How does a small protein get a grip on a surface made largely of oily and aromatic side chains, with polar groups scattered among them? It has to cover the greasy parts without stranding atoms that would rather be in water. That was the problem posed by this site on a bacterial methyltransferase family protein. All structures and binding effects described here came from computation, not measurement.

The target sequence: MPETPAARLSDAELGASHIMEVGAGFWPAKTLLSAVELDLFSHLGGASMSGEEVGARLALHPRAIYDFLDALVALGFLERDGEGTDGRYRNSAEAAAFLDKQSPTYVGGFLEMCNARSYGFWGELTEALKTGEPQTEVKLTGKPIFEELYSDPARLEQFMQ

The starting design, a 69-residue minibinder: QSLMEFFKEIMKKYHPEFRLIYGLDDIDIDDIDAFLDDDDGAIEYLERIFAAIGANPEPFEEFVRVLKQ

At the outset, the binder's first helix lay against the target's Phe121, Trp122, Leu125 and a nearby loop, while its third and fourth helices reached Val107, Phe110 and Met113. Every change was made in the binder, and each variant was compared with the baseline, the best design up to that point.

The F7R+L20M+Y22P variant was predicted to bind far more weakly than the baseline. The binder's Phe7 had rested on the target's Phe110, Leu20 on Ala128, Leu129 and Gly132, and Tyr22 had hydrogen-bonded to Ser118 and Trp122. No reliable binding arrangement remained. A charge beside an aromatic ring or a proline in a helix could each be costly, but their effects could not be separated.

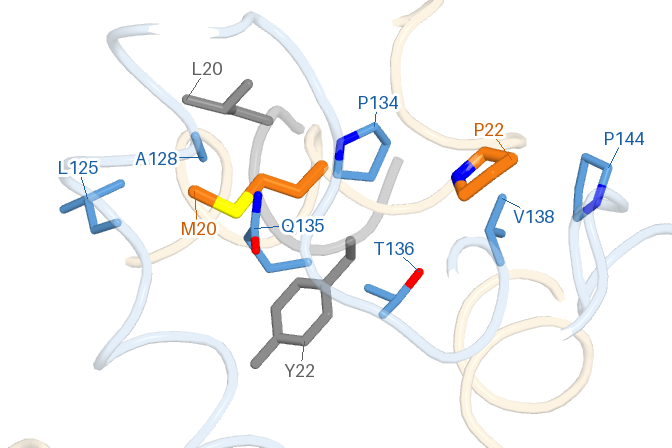
L20M and Y22P overlaid on the earlier pose near the target's Leu125, Ala128 and Gln135, with old side chains gray, new ones orange and target residues blue. Throughout, dashed lines are the polar contacts of just the one model drawn; only those that persist from model to model count as bonds in the text.

With I29D+R48K+A51E, predicted binding came out about equal to the baseline. Positions 29 and 48 made no lasting contact before or after. Glu51 gave up alanine's contact with the target's Phe146, while the binder's Tyr22 picked up Phe121. The Phe146 contact seemed dispensable, though the variant was not kept.

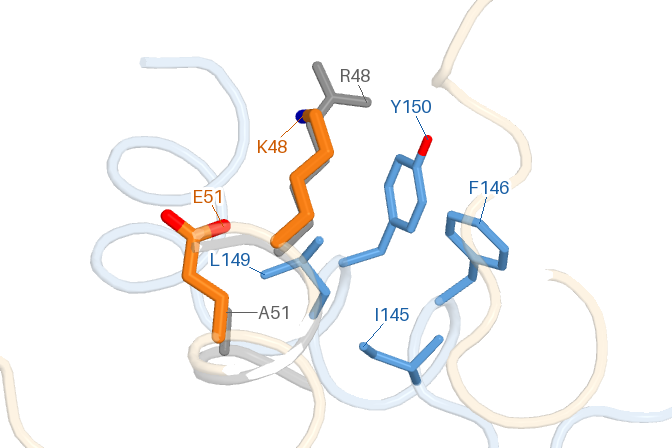
A51E and R48K near the target's Ile145, Phe146 and Leu149.

For F18I+I53A, the prediction was an improvement, and it became the baseline. Ile18 packed on the target's Trp122, as phenylalanine had. Ala53 kept Met113 and Arg117 but lost Phe121 and a backbone hydrogen bond to Arg117. Meanwhile, the binder's Phe50 gained Met113 and Pro59 reached Gly109. Smaller side chains may have let the helices settle closer, although neither change was tested alone.

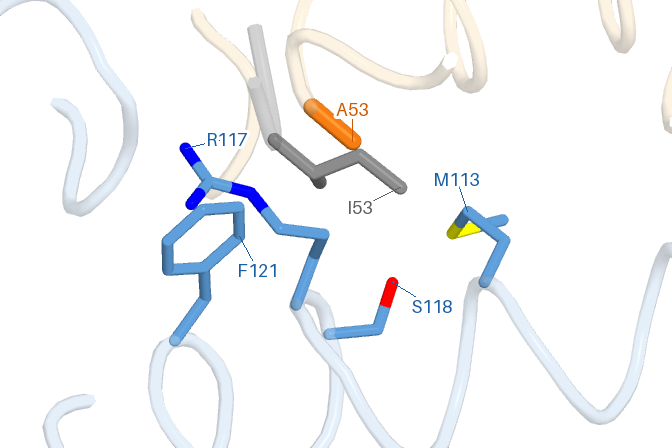
I53A beside the target's Met113, Arg117 and Phe121.

The F7Y+L20M variant was expected to bind much more weakly. It added a hydroxyl to the ring facing the target's Phe110 and put a flexible chain in place of the branched leucine against Leu129. The binder no longer found a credible placement, and either change could have been responsible.

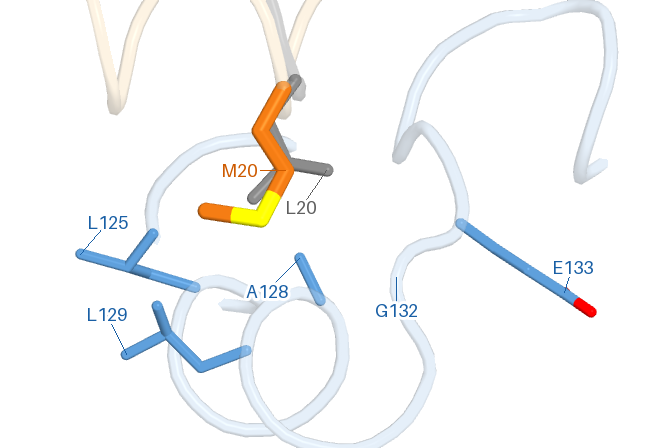
L20M beside the target's Ala128, Leu129 and Gly132.

With L20F alone, computed binding fell far below the baseline. Leucine's contacts with the target's Ala128, Leu129 and Gly132 gave way to no dependable pose. Phenylalanine is also hydrophobic, so this spot at the end of a target helix probably demanded a particular size and shape as well.

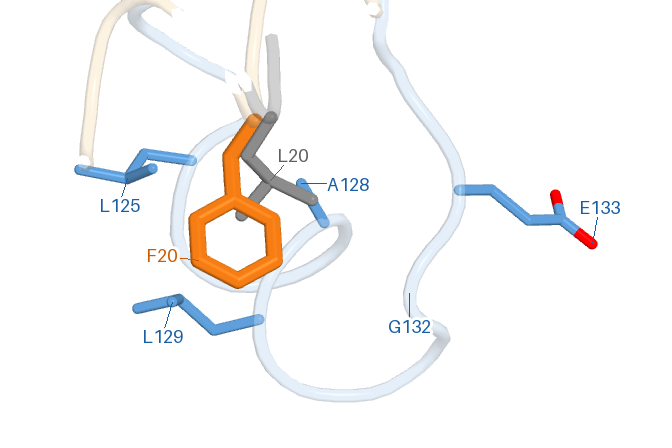
L20F near the target's Leu125, Ala128 and Leu129.

Y22E amounted to a large predicted setback. The binder's tyrosine had both packed on the target's Trp122 and hydrogen-bonded to it and Ser118, whereas the glutamate variant had no convincing fit. Glutamate can accept hydrogen bonds, but it lacks a ring and is costly to pull out of water, which may explain the loss.

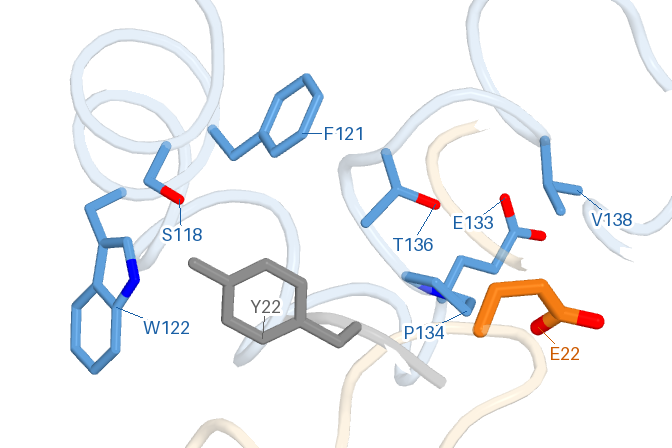
Y22E overlaid on the earlier pose, near the target's Ser118, Phe121 and Trp122.

The I21G+Y22W+A53V variant was predicted to be far weaker, with no trustworthy complex. The binder's Ile21 had touched the target's Phe121, Trp122, Leu125 and Gln135, and glycine left no side chain to do so. Tryptophan removed the hydroxyl at position 22, and valine added bulk where Ala53 had met Met113 and Arg117. No single cause could be picked out.

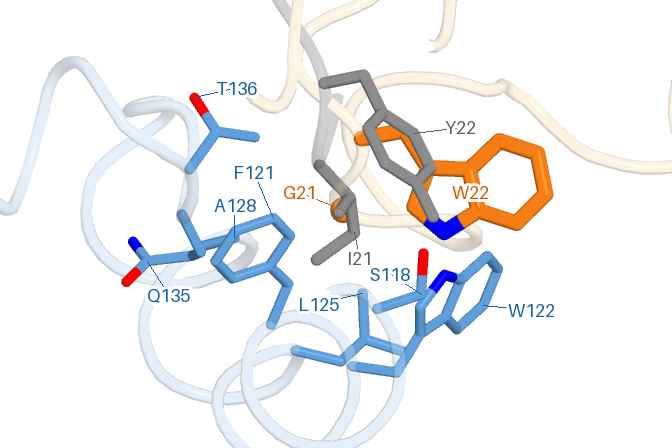
I21G and Y22W overlaid on the earlier pose, by the target's Phe121, Trp122 and Leu125.

With L20R+F50R, modelled binding came out much weaker, and the binder's position became uncertain. Leu20 had covered the target's Ala128 and Leu129, and Phe50 had covered Phe110 and Met113. Long, charged side chains presumably suited these nonpolar patches poorly.

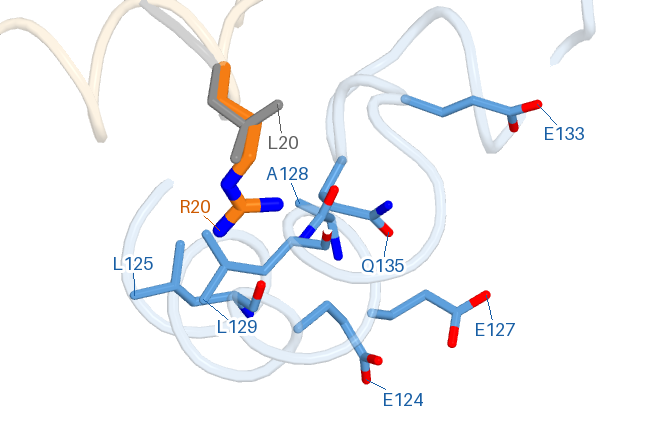
L20R overlaid on the earlier pose, near the target's Glu124, Ala128 and Leu129.

The computed verdict on I21N was a major setback, leaving no well-defined pose. Ile21 had sat among the target's Phe121, Trp122 and Leu125 while forming a backbone-to-backbone hydrogen bond with Gln135. Asparagine has the same backbone groups and a similar size, so the missing ingredient was probably a substantial hydrophobic side chain.

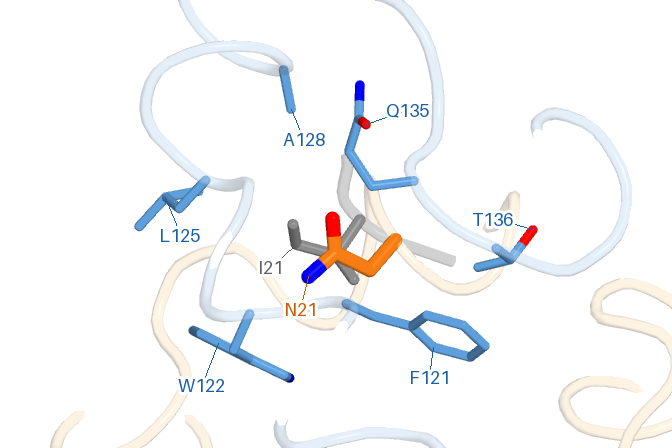
I21N overlaid on the earlier pose, among the target's Phe121, Trp122, Leu125 and Gln135.

The I18Y variant was expected to bind more weakly than the baseline. Tyrosine packed on the target's Trp122 just as isoleucine had, so the contacts did not explain the drop. A compact aliphatic side chain may simply have fitted better.

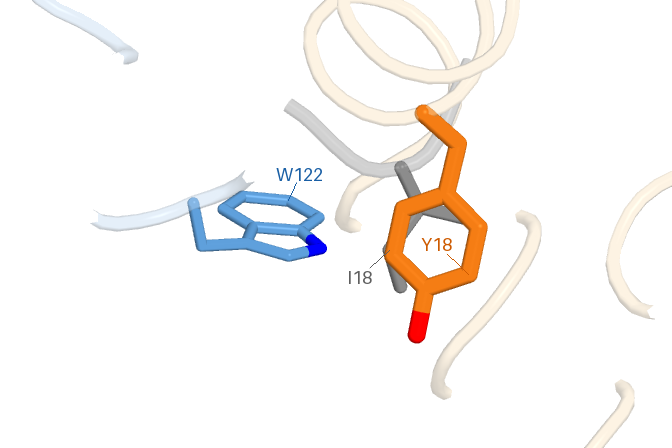
I18Y against the target's Trp122.

With L3R+G23V+E61S, predicted binding came out far weaker, and no pose could be trusted. The binder's Leu3 had only grazed the target's Val107, Gly23 had brushed Pro134, and Glu61 had no persistent partner. Such light contacts explained little. Perhaps the loop after the first helix needed glycine's flexibility, but that change was never isolated.

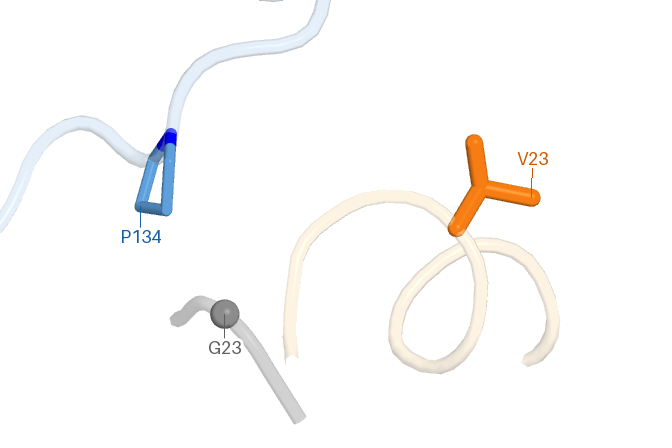
G23V overlaid on the earlier pose, next to the target's Pro134.

F63L registered as a predicted improvement and was carried forward. In the binder's fourth helix, phenylalanine had touched only the target's Phe110, while leucine reached both Phe110 and Val107. The smaller, branched side chain apparently fitted this patch better than a flat ring.

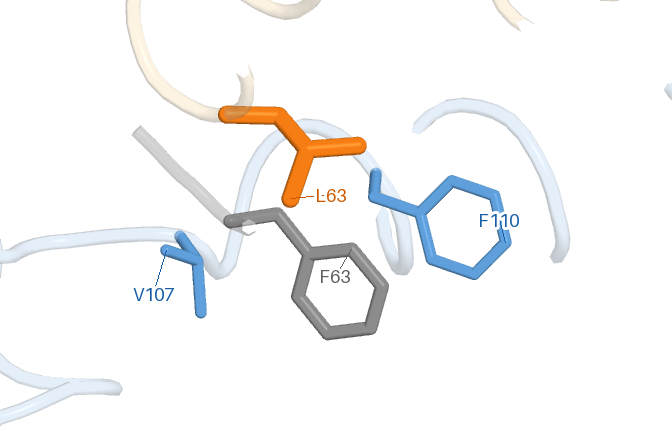
F63L beside the target's Val107 and Phe110.

The E17L+F35Y+E62Q variant was predicted to bind more strongly, and all three changes joined the baseline. Leu17 kept glutamate's contacts with the target's Trp122 and Leu125, now without a charge against those greasy residues. Gln62 still packed on Tyr106 and added a hydrogen bond to the backbone of Gly109, plausibly because its amide can act as a donor. Position 35 stayed out of contact. Both interface changes made chemical sense, but neither could claim the gain alone.

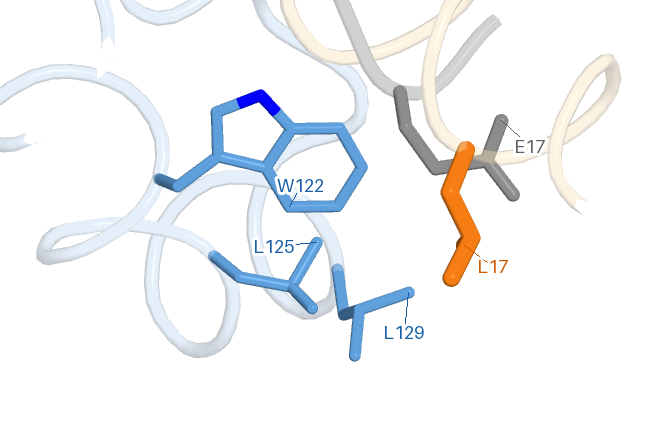
E17L near the target's Trp122, Leu125 and Leu129.

With I29D+D33E, computed binding was about level with the baseline, which stayed in place. Neither the loop position 29 nor position 33 in the binder's second helix engaged the target consistently, before or after.

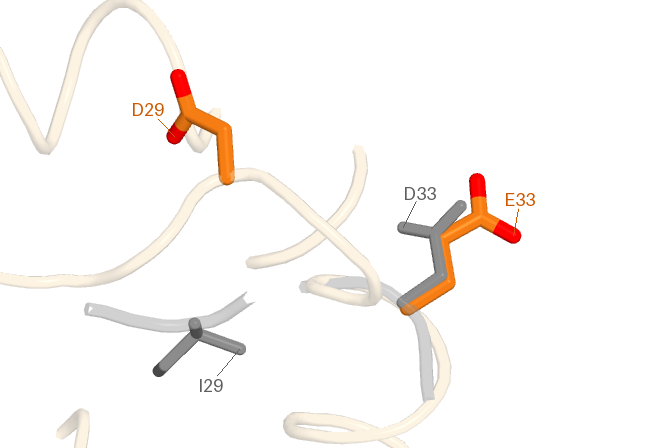
I29D and D33E, with the old binder overlaid on the new pose and no target residue near enough to draw.

For I18L+I21A, the forecast was a severe setback. Leu18 still touched the target's Trp122, but Ala21 kept only Trp122, losing Phe121, Leu125, Gln135 and the backbone hydrogen bond. The binder's Leu17 also lost Leu125, and Tyr22 lost its hydrogen bond to Trp122 while gaining packing on Ser118. Together with I21N, this suggested that Ile21 helped seat its neighbors, though I18L may have contributed.

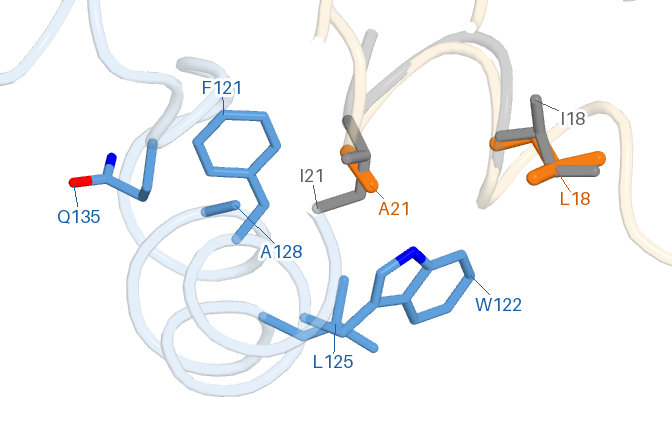
I21A and I18L near the target's Phe121, Trp122 and Leu125.

The Y22F+A55L+V66L variant was expected to bind far more weakly. Phe22 packed on the target's Ser118 and Phe121 but lost both hydrogen bonds and the Trp122 contact. Leu55 pressed on Met113 and Arg117, where alanine had merely skimmed Met113, and Leu66 kept valine's partners, Thr105 and Val107. The binder's Tyr14 also gained Trp122, and Ala53 packed on Arg117. The extra packing did not compensate, and the missing hydroxyl was a plausible but unproven cause.

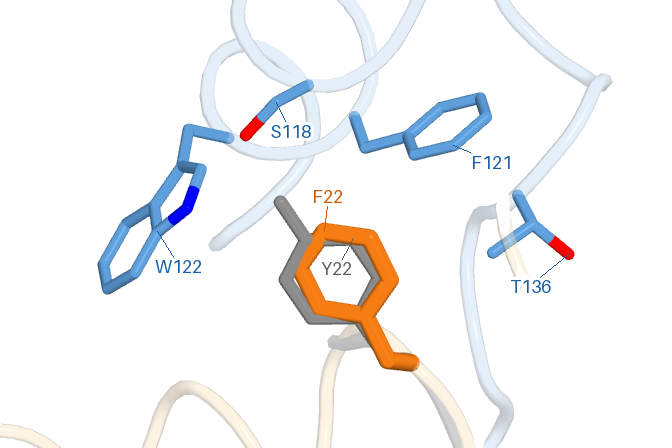
Y22F beside the target's Ser118, Phe121 and Trp122.

With F7L+L20V+F50Y, modelled binding dropped well below the baseline. Leu7 lost the target's Phe110, and Val20 only brushed Ala128 and Pro134 in place of leucine's firmer packing. Tyr50 kept Phe110 and Met113 and added a hydrogen bond to the Phe110 backbone, but the binder shifted and its Tyr22 lost Phe121. The new bond apparently could not offset the lost packing.

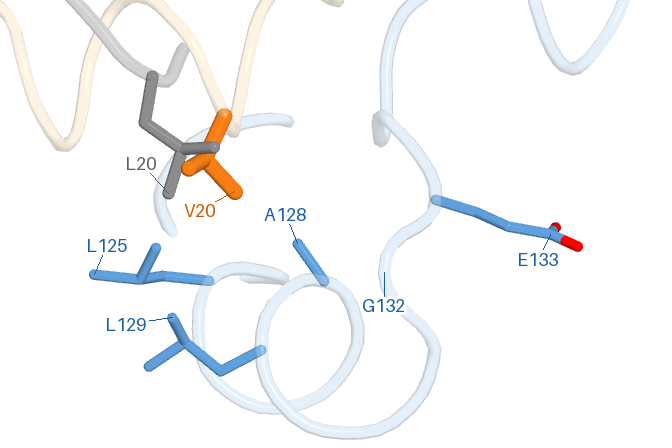
L20V near the target's Ala128, Leu129 and Gly132.

L17Y+L20K+L63N added up to a large predicted setback, with no believable binding mode. The three binder leucines had covered the target's Trp122 and Leu125, the patch around Leu129, and Val107, respectively. Each replacement likely brought an unwelcome polar or charged group to a nonpolar surface.

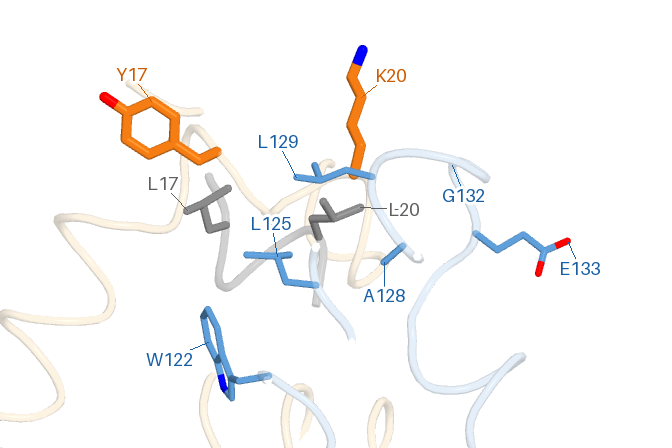
L20K and L17Y near the target's Trp122, Leu125 and Leu129.

The R48K variant was predicted to bind on par with the baseline and was not adopted. The swap preserved a positive charge at a position with no regular target partner. The binder's Phe60 gained a contact with the target's Phe159, without evident benefit.

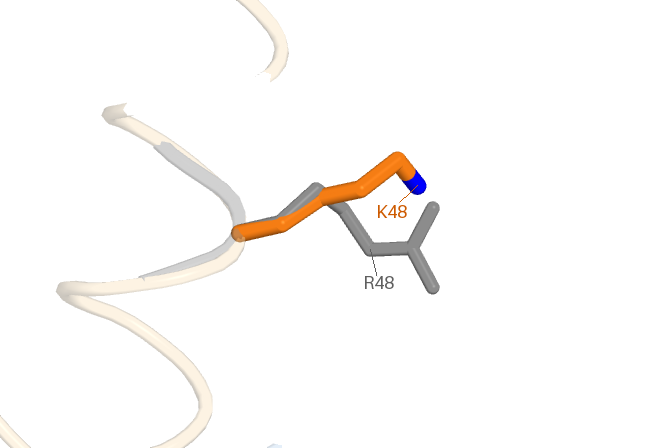
R48K, with the old binder overlaid on the new pose and no target residue near enough to draw.

The best design overall carried E17L+F18I+F35Y+I53A+E62Q+F63L. It was predicted to bind far better than the starting design, with a confidently modelled interface.

Its sequence: QSLMEFFKEIMKKYHPLIRLIYGLDDIDIDDIDAYLDDDDGAIEYLERIFAAAGANPEPFEQLVRVLKQ

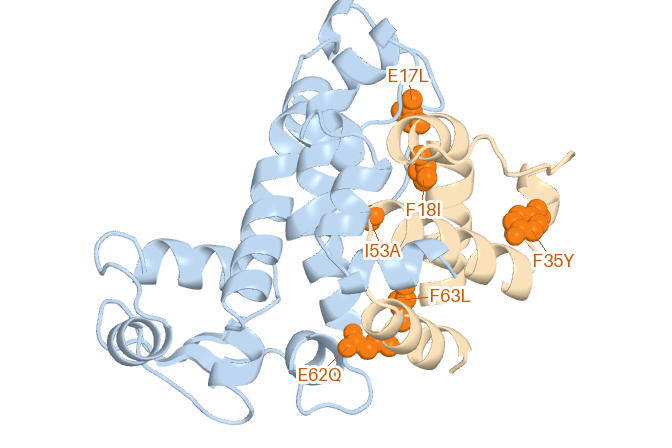
The final complex, with the target pale blue, the binder pale orange and the side chains that differ from the start as orange spheres.

The predictions favored a binder that covered two hydrophobic patches with closely fitting side chains. Around the target's Phe121, Trp122, Leu125 and Leu129, the binder's first helix carried the clearest requirements: leucine at 20, isoleucine at 21 with its backbone bonded to Gln135, and tyrosine at 22 offering both a ring and hydrogen bonds to Ser118 and Trp122. Every variant that altered one of these three fared far worse. Beside them, the best design used aliphatic residues, Leu17 and Ile18.

Around the target's Val107, Phe110 and Met113, the favored binder had phenylalanines at 7 and 50, a small Ala53 with a backbone hydrogen bond to Arg117, leucine at 63, valine at 66, and Gln62 bonding to the Gly109 backbone. Of these, only Leu63 was tested alone. Binder positions 29, 33, 48 and 51 tolerated the changes tried. The predictions argued against putting charged or polar groups on the greasy patches, shrinking the side chains at 20 and 21, and assuming that a bigger ring or an extra contact would mean tighter binding.